# Designing a minibinder against an antibiotic biosynthesis monooxygenase

The surface this binder covers is largely helical, with a strand and a loop alongside. It mixes alanines and larger hydrophobic residues with polar and charged ones, and it belongs to an antibiotic biosynthesis monooxygenase from Actinomycetota. The binder, 63 residues long, meets it with two helices and a short tail.

Target sequence: MATSLYARIHARPGHEQAVANLLATLAPAVQSEPGNLAFEPWRETDSAGTFFVYEVYADDEAFAAHLAAPHCEEFNTALAEHVTGGKSELTTLDALLETA

Starting binder: MMSEEEEREERRRREEALRRLFKRVLRKLIRMKKSSSDPEEREKLRRMIRKVAKMMLFYLFSN

Computed backbone of the complex, before any changes:
Amino acid sequence: MATSLYARIHARPGHEQAVANLLATLAPAVQSEPGNLAFEPWRETDSAGTFFVYEVYADDEAFAAHLAAPHCEEFNTALAEHVTGGKSELTTLDALLETA
Amino acid sequence: MMSEEEEREERRRREEALRRLFKRVLRKLIRMKKSSSDPEEREKLRRMIRKVAKMMLFYLFSN
């Protein structure tokens, strides 16, 4: 069963480029994880400093490996000073259309 | 009395410590599952991995 989620990241005023740069570095590392099926960063068009990432992992173990990865630790440590609340906000998703 | 900056820094240290703990636990459980051929043990470990990941989400990544 795939694990799907999105992340919301709220850059502090003046830190928007720093967050964008951190995501640009993180994305290829996550996309290289054997269990990552999607890692799609976006920036909201009309909300300066608001970032959204859609993520999919092959299963619970793949997502757990992602959470434990060194590149994720590096990202979360560096992100803390650039975002309101000091962290990204992750929300898990259930498939709306799951018959099969 | 602690300032807002001191309070924020203390919170960051606690969260960093929790992150390290959860990572150690997850990596150990994943290794144990990879080296197990027992279906019942593998399913138990899968459930534990899921539980630890959910705790990590709750403590480190929620509002």
């Amino acid at each position: 069963m795939a694990t799907s989620l999105y992340a919301r990241i709220h850059a502090r005023p003046g830190h928007e480029q720093a967050v964008a740069n951190l995501l640009a570095t993180l994305a290829p590392a996550v996309q290289s994880e054997p269990g990552n099926l999607a890692f799609e960063p976006w920036r909201e068009t009309d909300s300066a400093g608001t970032f959204f990432v859609y993520e999919v992992y092959a299963d619970d173990e793949a997502f757990a490996a992602h959470l434990a990865a060194p590149h994720c630790e590096e990202f979360n440590t560096a992100l803390a000073e650039h975002v309101t609340g000091g962290k990204s906000e992750l929300t898990t998703l259930d498939a709306l259309l799951e018959t099969a | 009395m602690m300032s807002e900056e001191e309070e924020r820094e203390e919170r960051r240290r606690r969260e960093e410590a929790l992150r390290r703990l959860f990572k150690r636990v997850l990596r150990k459980l994943i290794r144990m599952k990879k080296s197990s051929s027992d279906p019942e043990e593998r399913e138990k470990l899968r459930r534990m991995i899921r539980k630890v990941a959910k705790m990590m989400l709750f403590y480190l990544f929620s509002n």

All structures and outcomes here are computed rather than measured, so real binding may differ. Each design is made from the running best and compared with it, beginning with the starting binder.

## R8K and S62W

Problem: How would you characterise the impact of R8K and S62W on the bound state?

Solution: It is predicted to be destabilised. In the starting binder, Arg8 in the first helix lies near the like-charged target Arg12, and Ser62 in the tail makes a backbone hydrogen bond to target Lys87. The variant cannot be placed reliably on the target, so contacts cannot explain the loss. Neither change is kept.

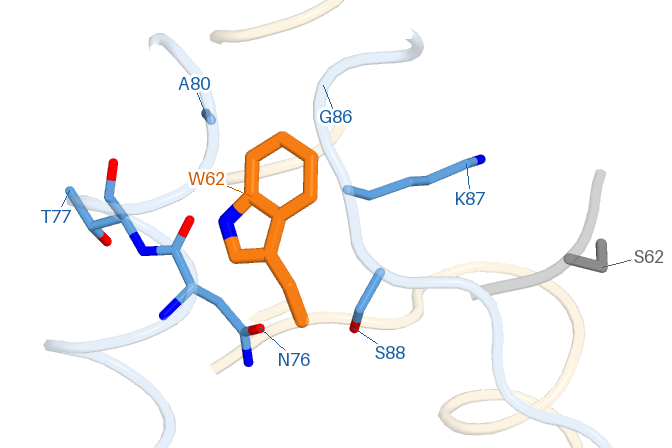
S62W laid onto the earlier design's pose, with the old side chain gray, the new one orange and target residues, including Ala80 and Lys87, blue. These views use one predicted model apiece and draw its polar contacts as dashes; some don't hold up in repeat predictions, and the text doesn't count them.

## E16R and I30L

Problem: Is binding impaired by E16R and I30L?

Solution: Not at all; predicted binding is enhanced. In the binder's first helix, Arg16 rests against target Thr77, which Glu16 only grazed. Leu30 covers target Glu61, Ala64 and Ala65, as isoleucine did, while binder Leu26 shifts from target Ala68 to Leu67. Either change could be responsible, and both enter the running best.

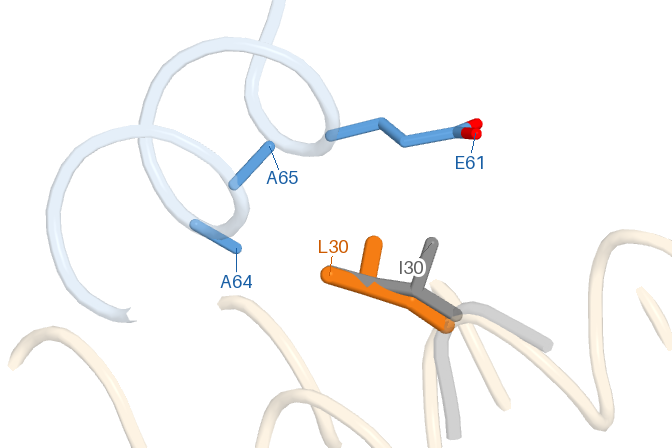
I30L beside target Glu61, Ala64 and Ala65.

## A53L and S62D

Problem: Suppose A53L and S62D were introduced. What would happen to binding?

Solution: It is expected to weaken greatly. Leu53, in the binder's second helix, reaches target Asp60, Phe63 and Ala64, whereas alanine only brushed Leu67. In the tail, Asp62 loses serine's backbone hydrogen bond to target Lys87. Crowding by leucine or a loosened tail could be to blame, and both changes are dropped.

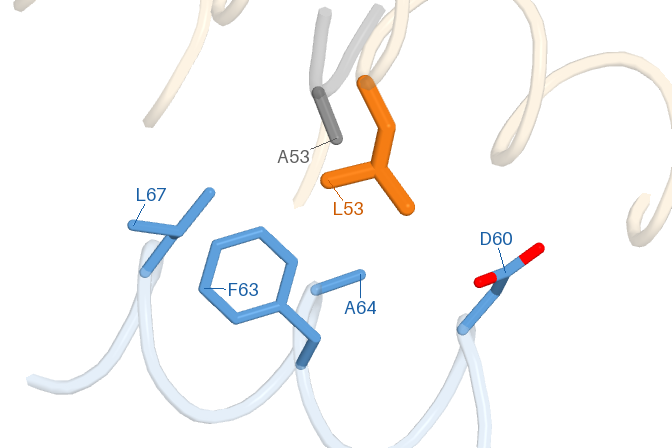
A53L with target Asp60, Phe63, Ala64 and Leu67.

## K23V

Problem: Can you tell me, please, whether binding gets worse or better with K23V?

Solution: Far better, the prediction says. Valine in the first helix sits against target Ala68, as lysine did. Around it, binder Leu26 regains Ala68, Arg27 hydrogen-bonds to that residue's backbone, and Arg19 meets target Glu73. A compact nonpolar side chain probably suits this alanine surface and lets its neighbours settle. K23V joins the running best.

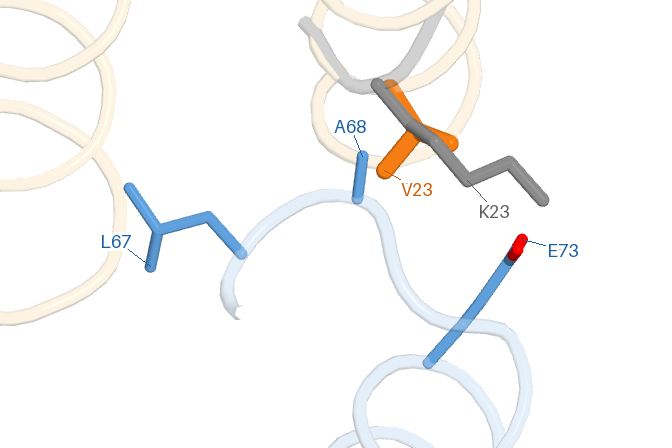
K23V near target Leu67, Ala68 and Glu73.

## R27M and R50Y

Problem: Could you tell me whether R27M and R50Y improve affinity?

Solution: No, predicted affinity drops sharply. Binder Met27 still touches target Ala68 but cannot supply arginine's hydrogen bond to its backbone. In the second helix, Tyr50 lies against target Asp60 without the salt bridge Arg50 made. Either lost polar interaction may matter, and both arginines stay.

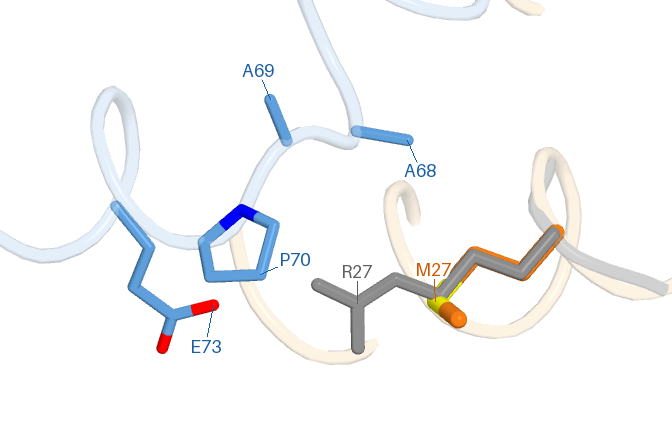
R27M with target Ala68, Ala69, Pro70 and Glu73.

## L60E

Problem: What impact does L60E have on the bound state?

Solution: The modelled bound state is strongly destabilised. Leu60, ending the binder's second helix, only skims target Lys87 and Ser88. Glutamate gains a salt bridge with Lys87, yet binder Arg12 and Arg16 lose target Ala80 and Thr77. The new bridge may not repay those losses or the cost of stripping water from a charge. Leucine stays.

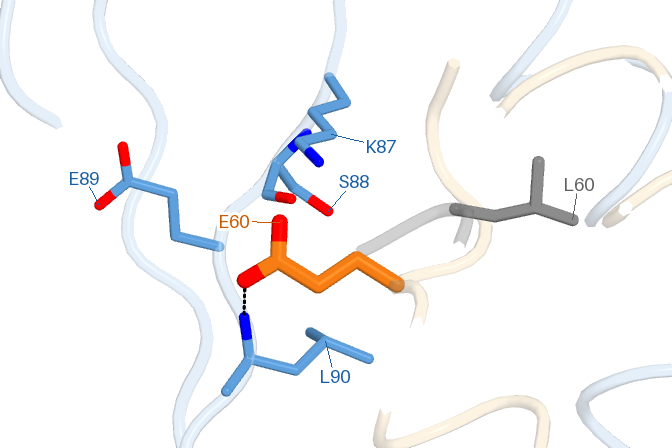
L60E alongside target Lys87, Ser88, Glu89 and Leu90.

## F61W

Problem: Is binding impaired by F61W?

Solution: Yes, it is predicted to be impaired. Phe61 in the binder's tail nestles among target Leu67, Asn76 and Leu90, and its backbone hydrogen-bonds to that of Leu90. Tryptophan keeps the bond and both leucines but loses Asn76, and some first-helix contacts go too. The larger ring seems a poorer fit and is not kept.

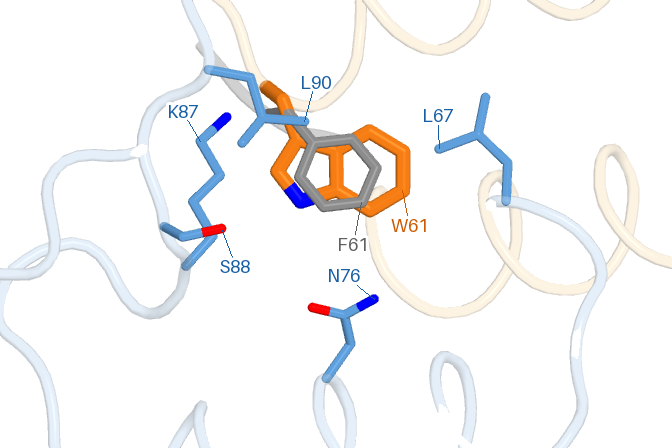
F61W among target Leu67, Asn76 and Leu90.

## R16K and L30K

Problem: Suppose the binder carried R16K and L30K. How would its binding respond?

Solution: It is predicted to weaken severely. Binder Arg16 touches target Thr77, and Leu30 covers target Glu61, Ala64 and Ala65. The variant has no dependable bound arrangement to compare with these contacts. A charge over the alanines is a plausible but unproven cause. Both changes are discarded.

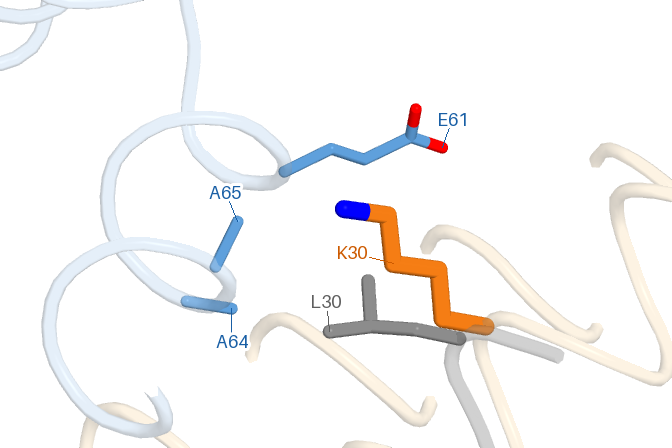
L30K with target Glu61, Ala64 and Ala65.

## F61I

Problem: Does binding get worse or better with the F61I variant?

Solution: Much worse, by prediction. Binder Ile61 holds on to target Leu90 but loses phenylalanine's contacts with Leu67 and Asn76, along with the backbone hydrogen bond. A short, branched side chain apparently cannot span this site as a ring does. The running best stands.

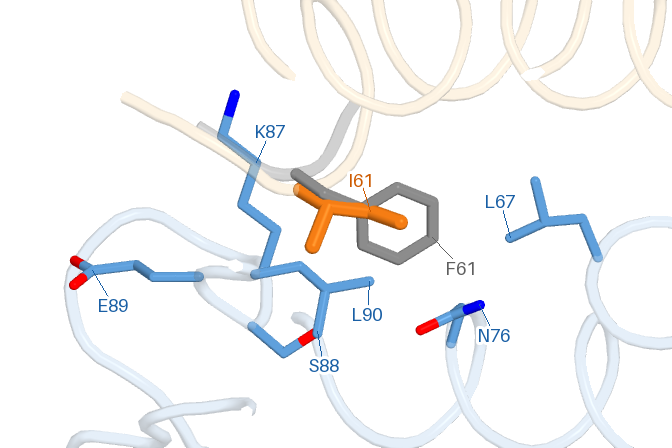
F61I near target Leu67, Asn76 and Leu90.

## R12L and V23M

Problem: I'd be obliged if you could tell me whether R12L and V23M improve affinity.

Solution: No, predicted affinity is about steady. Binder residue 12, in the first helix, moves from target Ala80 to Gly86, and Met23 extends beyond target Ala68 to Leu67 and Glu73. Binder Arg8 gains hydrogen bonds to the target backbone, while Arg16, Arg19 and Leu30 give up contacts. Gains and losses may cancel, and neither change is kept.

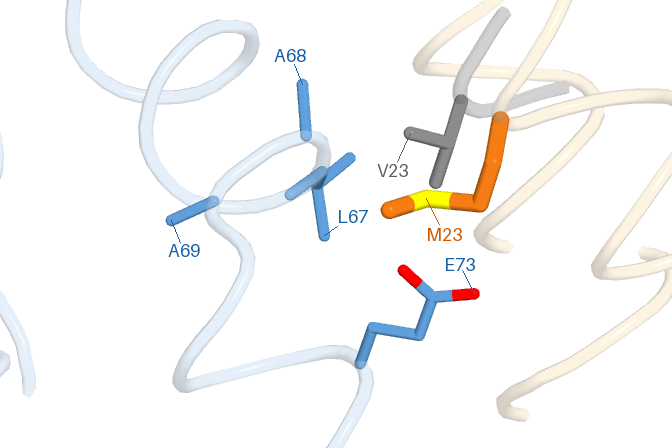
V23M beside target Leu67, Ala68 and Glu73.

## R20A and V23F

Problem: How would you describe the effect of R20A and V23F on the bound state?

Solution: It is predicted to be greatly destabilised. Binder residue 20, in the first helix, hardly reaches target Glu73 in either form. Phe23 leaves target Ala68 for Leu67 and Glu73, and binder Glu15 loses its salt bridge with target Lys87. The rigid ring may displace the helix, though R20A could contribute. Both are dropped.

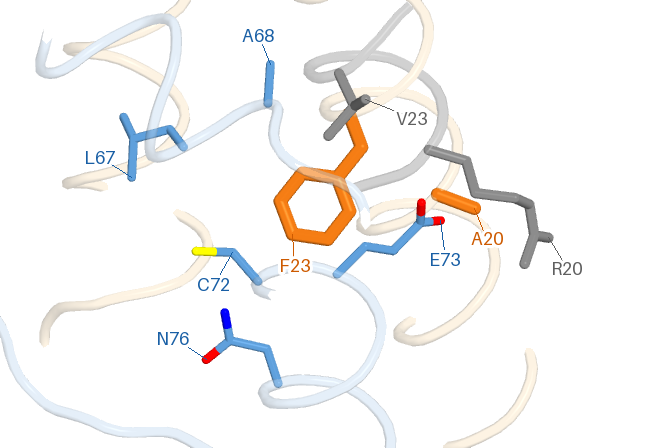
V23F and R20A with target Leu67, Ala68, Glu73 and Asn76.

## L30N

Problem: Does L30N impair binding?

Solution: Yes, computed binding is badly impaired. Where binder Leu30 covered target Glu61, Ala64 and Ala65, asparagine just grazes Ala65, and other contacts along the first helix fall away. The two side chains are similar in size, which suggests that a polar amide is ill suited to the alanines' methyl groups. Leucine stays.

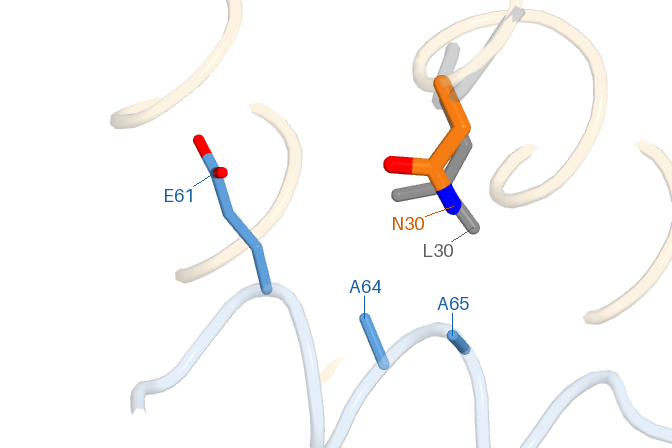
L30N facing target Glu61, Ala64 and Ala65.

## R11A and V23I

Problem: Suppose R11A and V23I were made. What would become of binding?

Solution: Little difference is expected. Binder Arg11, in the first helix, only brushes target Gly85, so alanine has little to lose. Ile23 keeps target Ala68 and adds Glu73, which binder Arg19 releases. Isoleucine seems a fair substitute for valine, but the running best is retained.

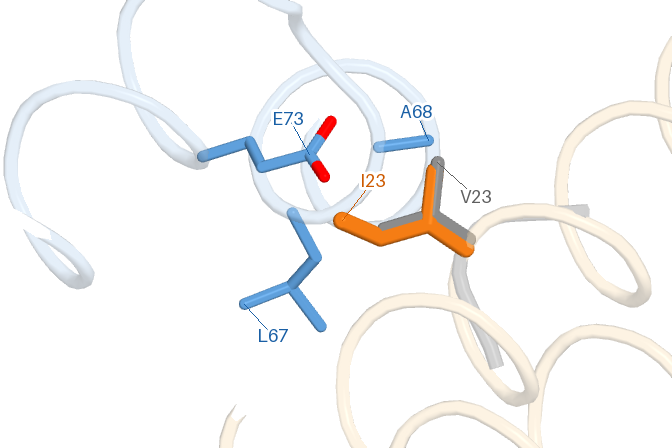
V23I next to target Leu67, Ala68 and Glu73.

## R27V and N63W

Problem: Can you say whether binding gets worse or better with R27V and N63W?

Solution: Far worse, as modelled. Binder Val27 scarcely reaches target Ala68 and lacks arginine's hydrogen bond to it. At the tail's tip, Trp63 exchanges asparagine's hydrogen bond with target Glu89 for glancing contact with Gly85 and Lys87. Either loss could explain the decline, and neither change is carried forward.

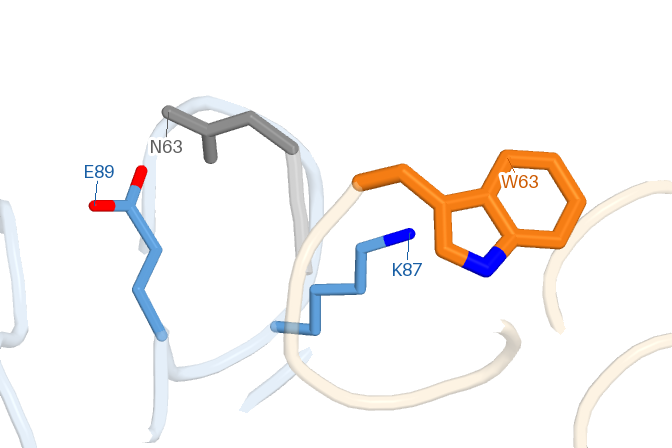
N63W with target Lys87 and Glu89.

## N63Q

Problem: Would you tell me whether N63Q improves affinity for the target?

Solution: No, computed affinity holds roughly steady. Binder Gln63 touches and hydrogen-bonds to target Glu89 just as asparagine does, so the tail appears to accept an amide of either length. Asn63 remains.

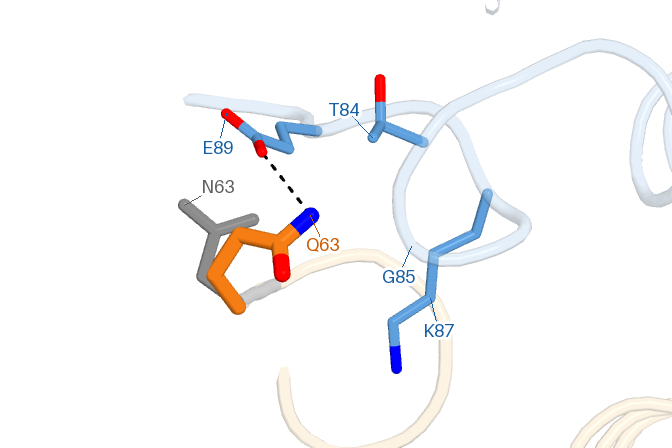
N63Q near target Thr84, Gly85, Lys87 and Glu89.

## R12F and M56W

Problem: How do R12F and M56W affect the bound state?

Solution: They are expected to destabilise it greatly. Binder Phe12 lies on target Gly85 and Gly86, whereas arginine lay on Ala80. In the second helix, Trp56 meets target Leu67 as methionine did. Binder Arg16, Arg19 and Leu26 all lose contacts, perhaps because added bulk at either site shifts the helices. Neither change is kept.

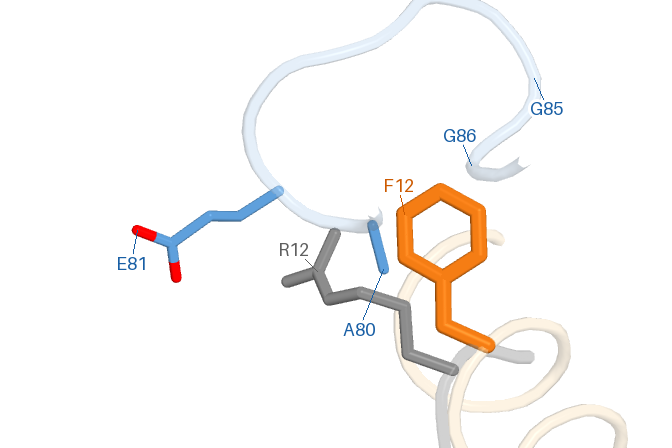
R12F with target Ala80, Glu81, Gly85 and Gly86.

## R19K

Problem: Is binding impaired by R19K?

Solution: Yes, predicted binding suffers. Arg19 in the binder's first helix lies across target Glu73 and Asn76, while lysine keeps only Asn76. The charge is the same, so arginine's reach and broad, flat end probably matter. Arginine stays.

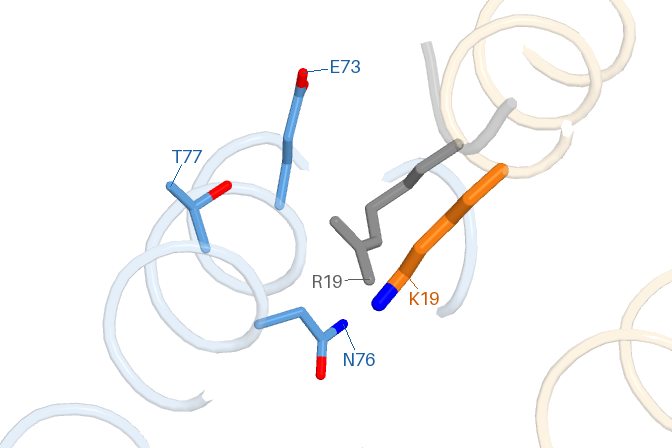
R19K beside target Glu73, Asn76 and Thr77.

## F61Y

Problem: Suppose F61Y were introduced into the binder. What would happen to its binding?

Solution: It is predicted to improve. Binder Tyr61 keeps phenylalanine's contacts with target Leu67 and Leu90 and the backbone bond to Leu90, and it now hydrogen-bonds to target Asn76. The added hydroxyl probably serves the polar edge of this site while the ring fills the nonpolar part. F61Y joins the running best.

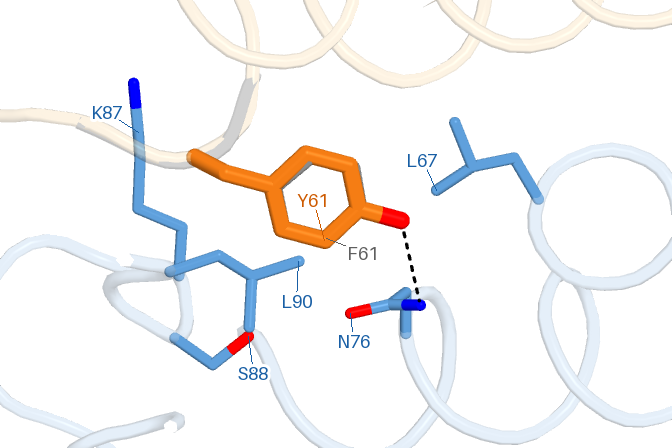
F61Y among target Leu67, Asn76 and Leu90.

## What this target wants from a binder

The best design overall carries E16R, K23V, I30L and F61Y. It is predicted to bind far better than the starting binder, and its interface is modelled with confidence.

Final binder: MMSEEEEREERRRRERALRRLFVRVLRKLLRMKKSSSDPEEREKLRRMIRKVAKMMLFYLYSN

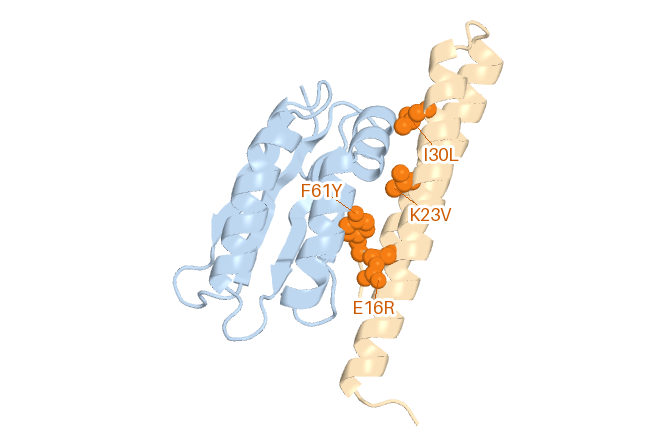
The whole final complex, with the target pale blue, the binder pale orange and the side chains that differ from the start as orange spheres.

The predictions favor aliphatic side chains over the target's alanine-rich helix: binder Val23 on Ala68, Leu26 on Ala64, Leu67 and Ala68, and Leu30 on Glu61, Ala64 and Ala65. Isoleucine or methionine appears tolerable at binder position 23, though each is seen only with a second change. Binder Met56 and Leu57 extend this nonpolar face across target Leu67, Phe63 and Leu90. At binder position 61, the preference is for a single aromatic ring, best of all tyrosine with its hydrogen bond to target Asn76.

Around this core, the favored design keeps polar partners. Binder Arg19 spans target Glu73 and Asn76, Arg27 bonds to the backbone of target Ala68, and an amide at position 63 meets target Glu89. Salt bridges join binder Glu15 to target Lys87, binder Lys33 to target Glu61, and binder Arg46 and Arg50 to target Asp60.

In the binder, the predictions disfavor lysine at 19 or 23, asparagine at 30, glutamate at 60, and isoleucine or tryptophan at 61. Paired changes also suggest, less firmly, avoiding large rings at 12, 23 or 56, extra bulk at 53, lysine at 30, and the loss of the polar bonds made by Arg27, Arg50 and the tail.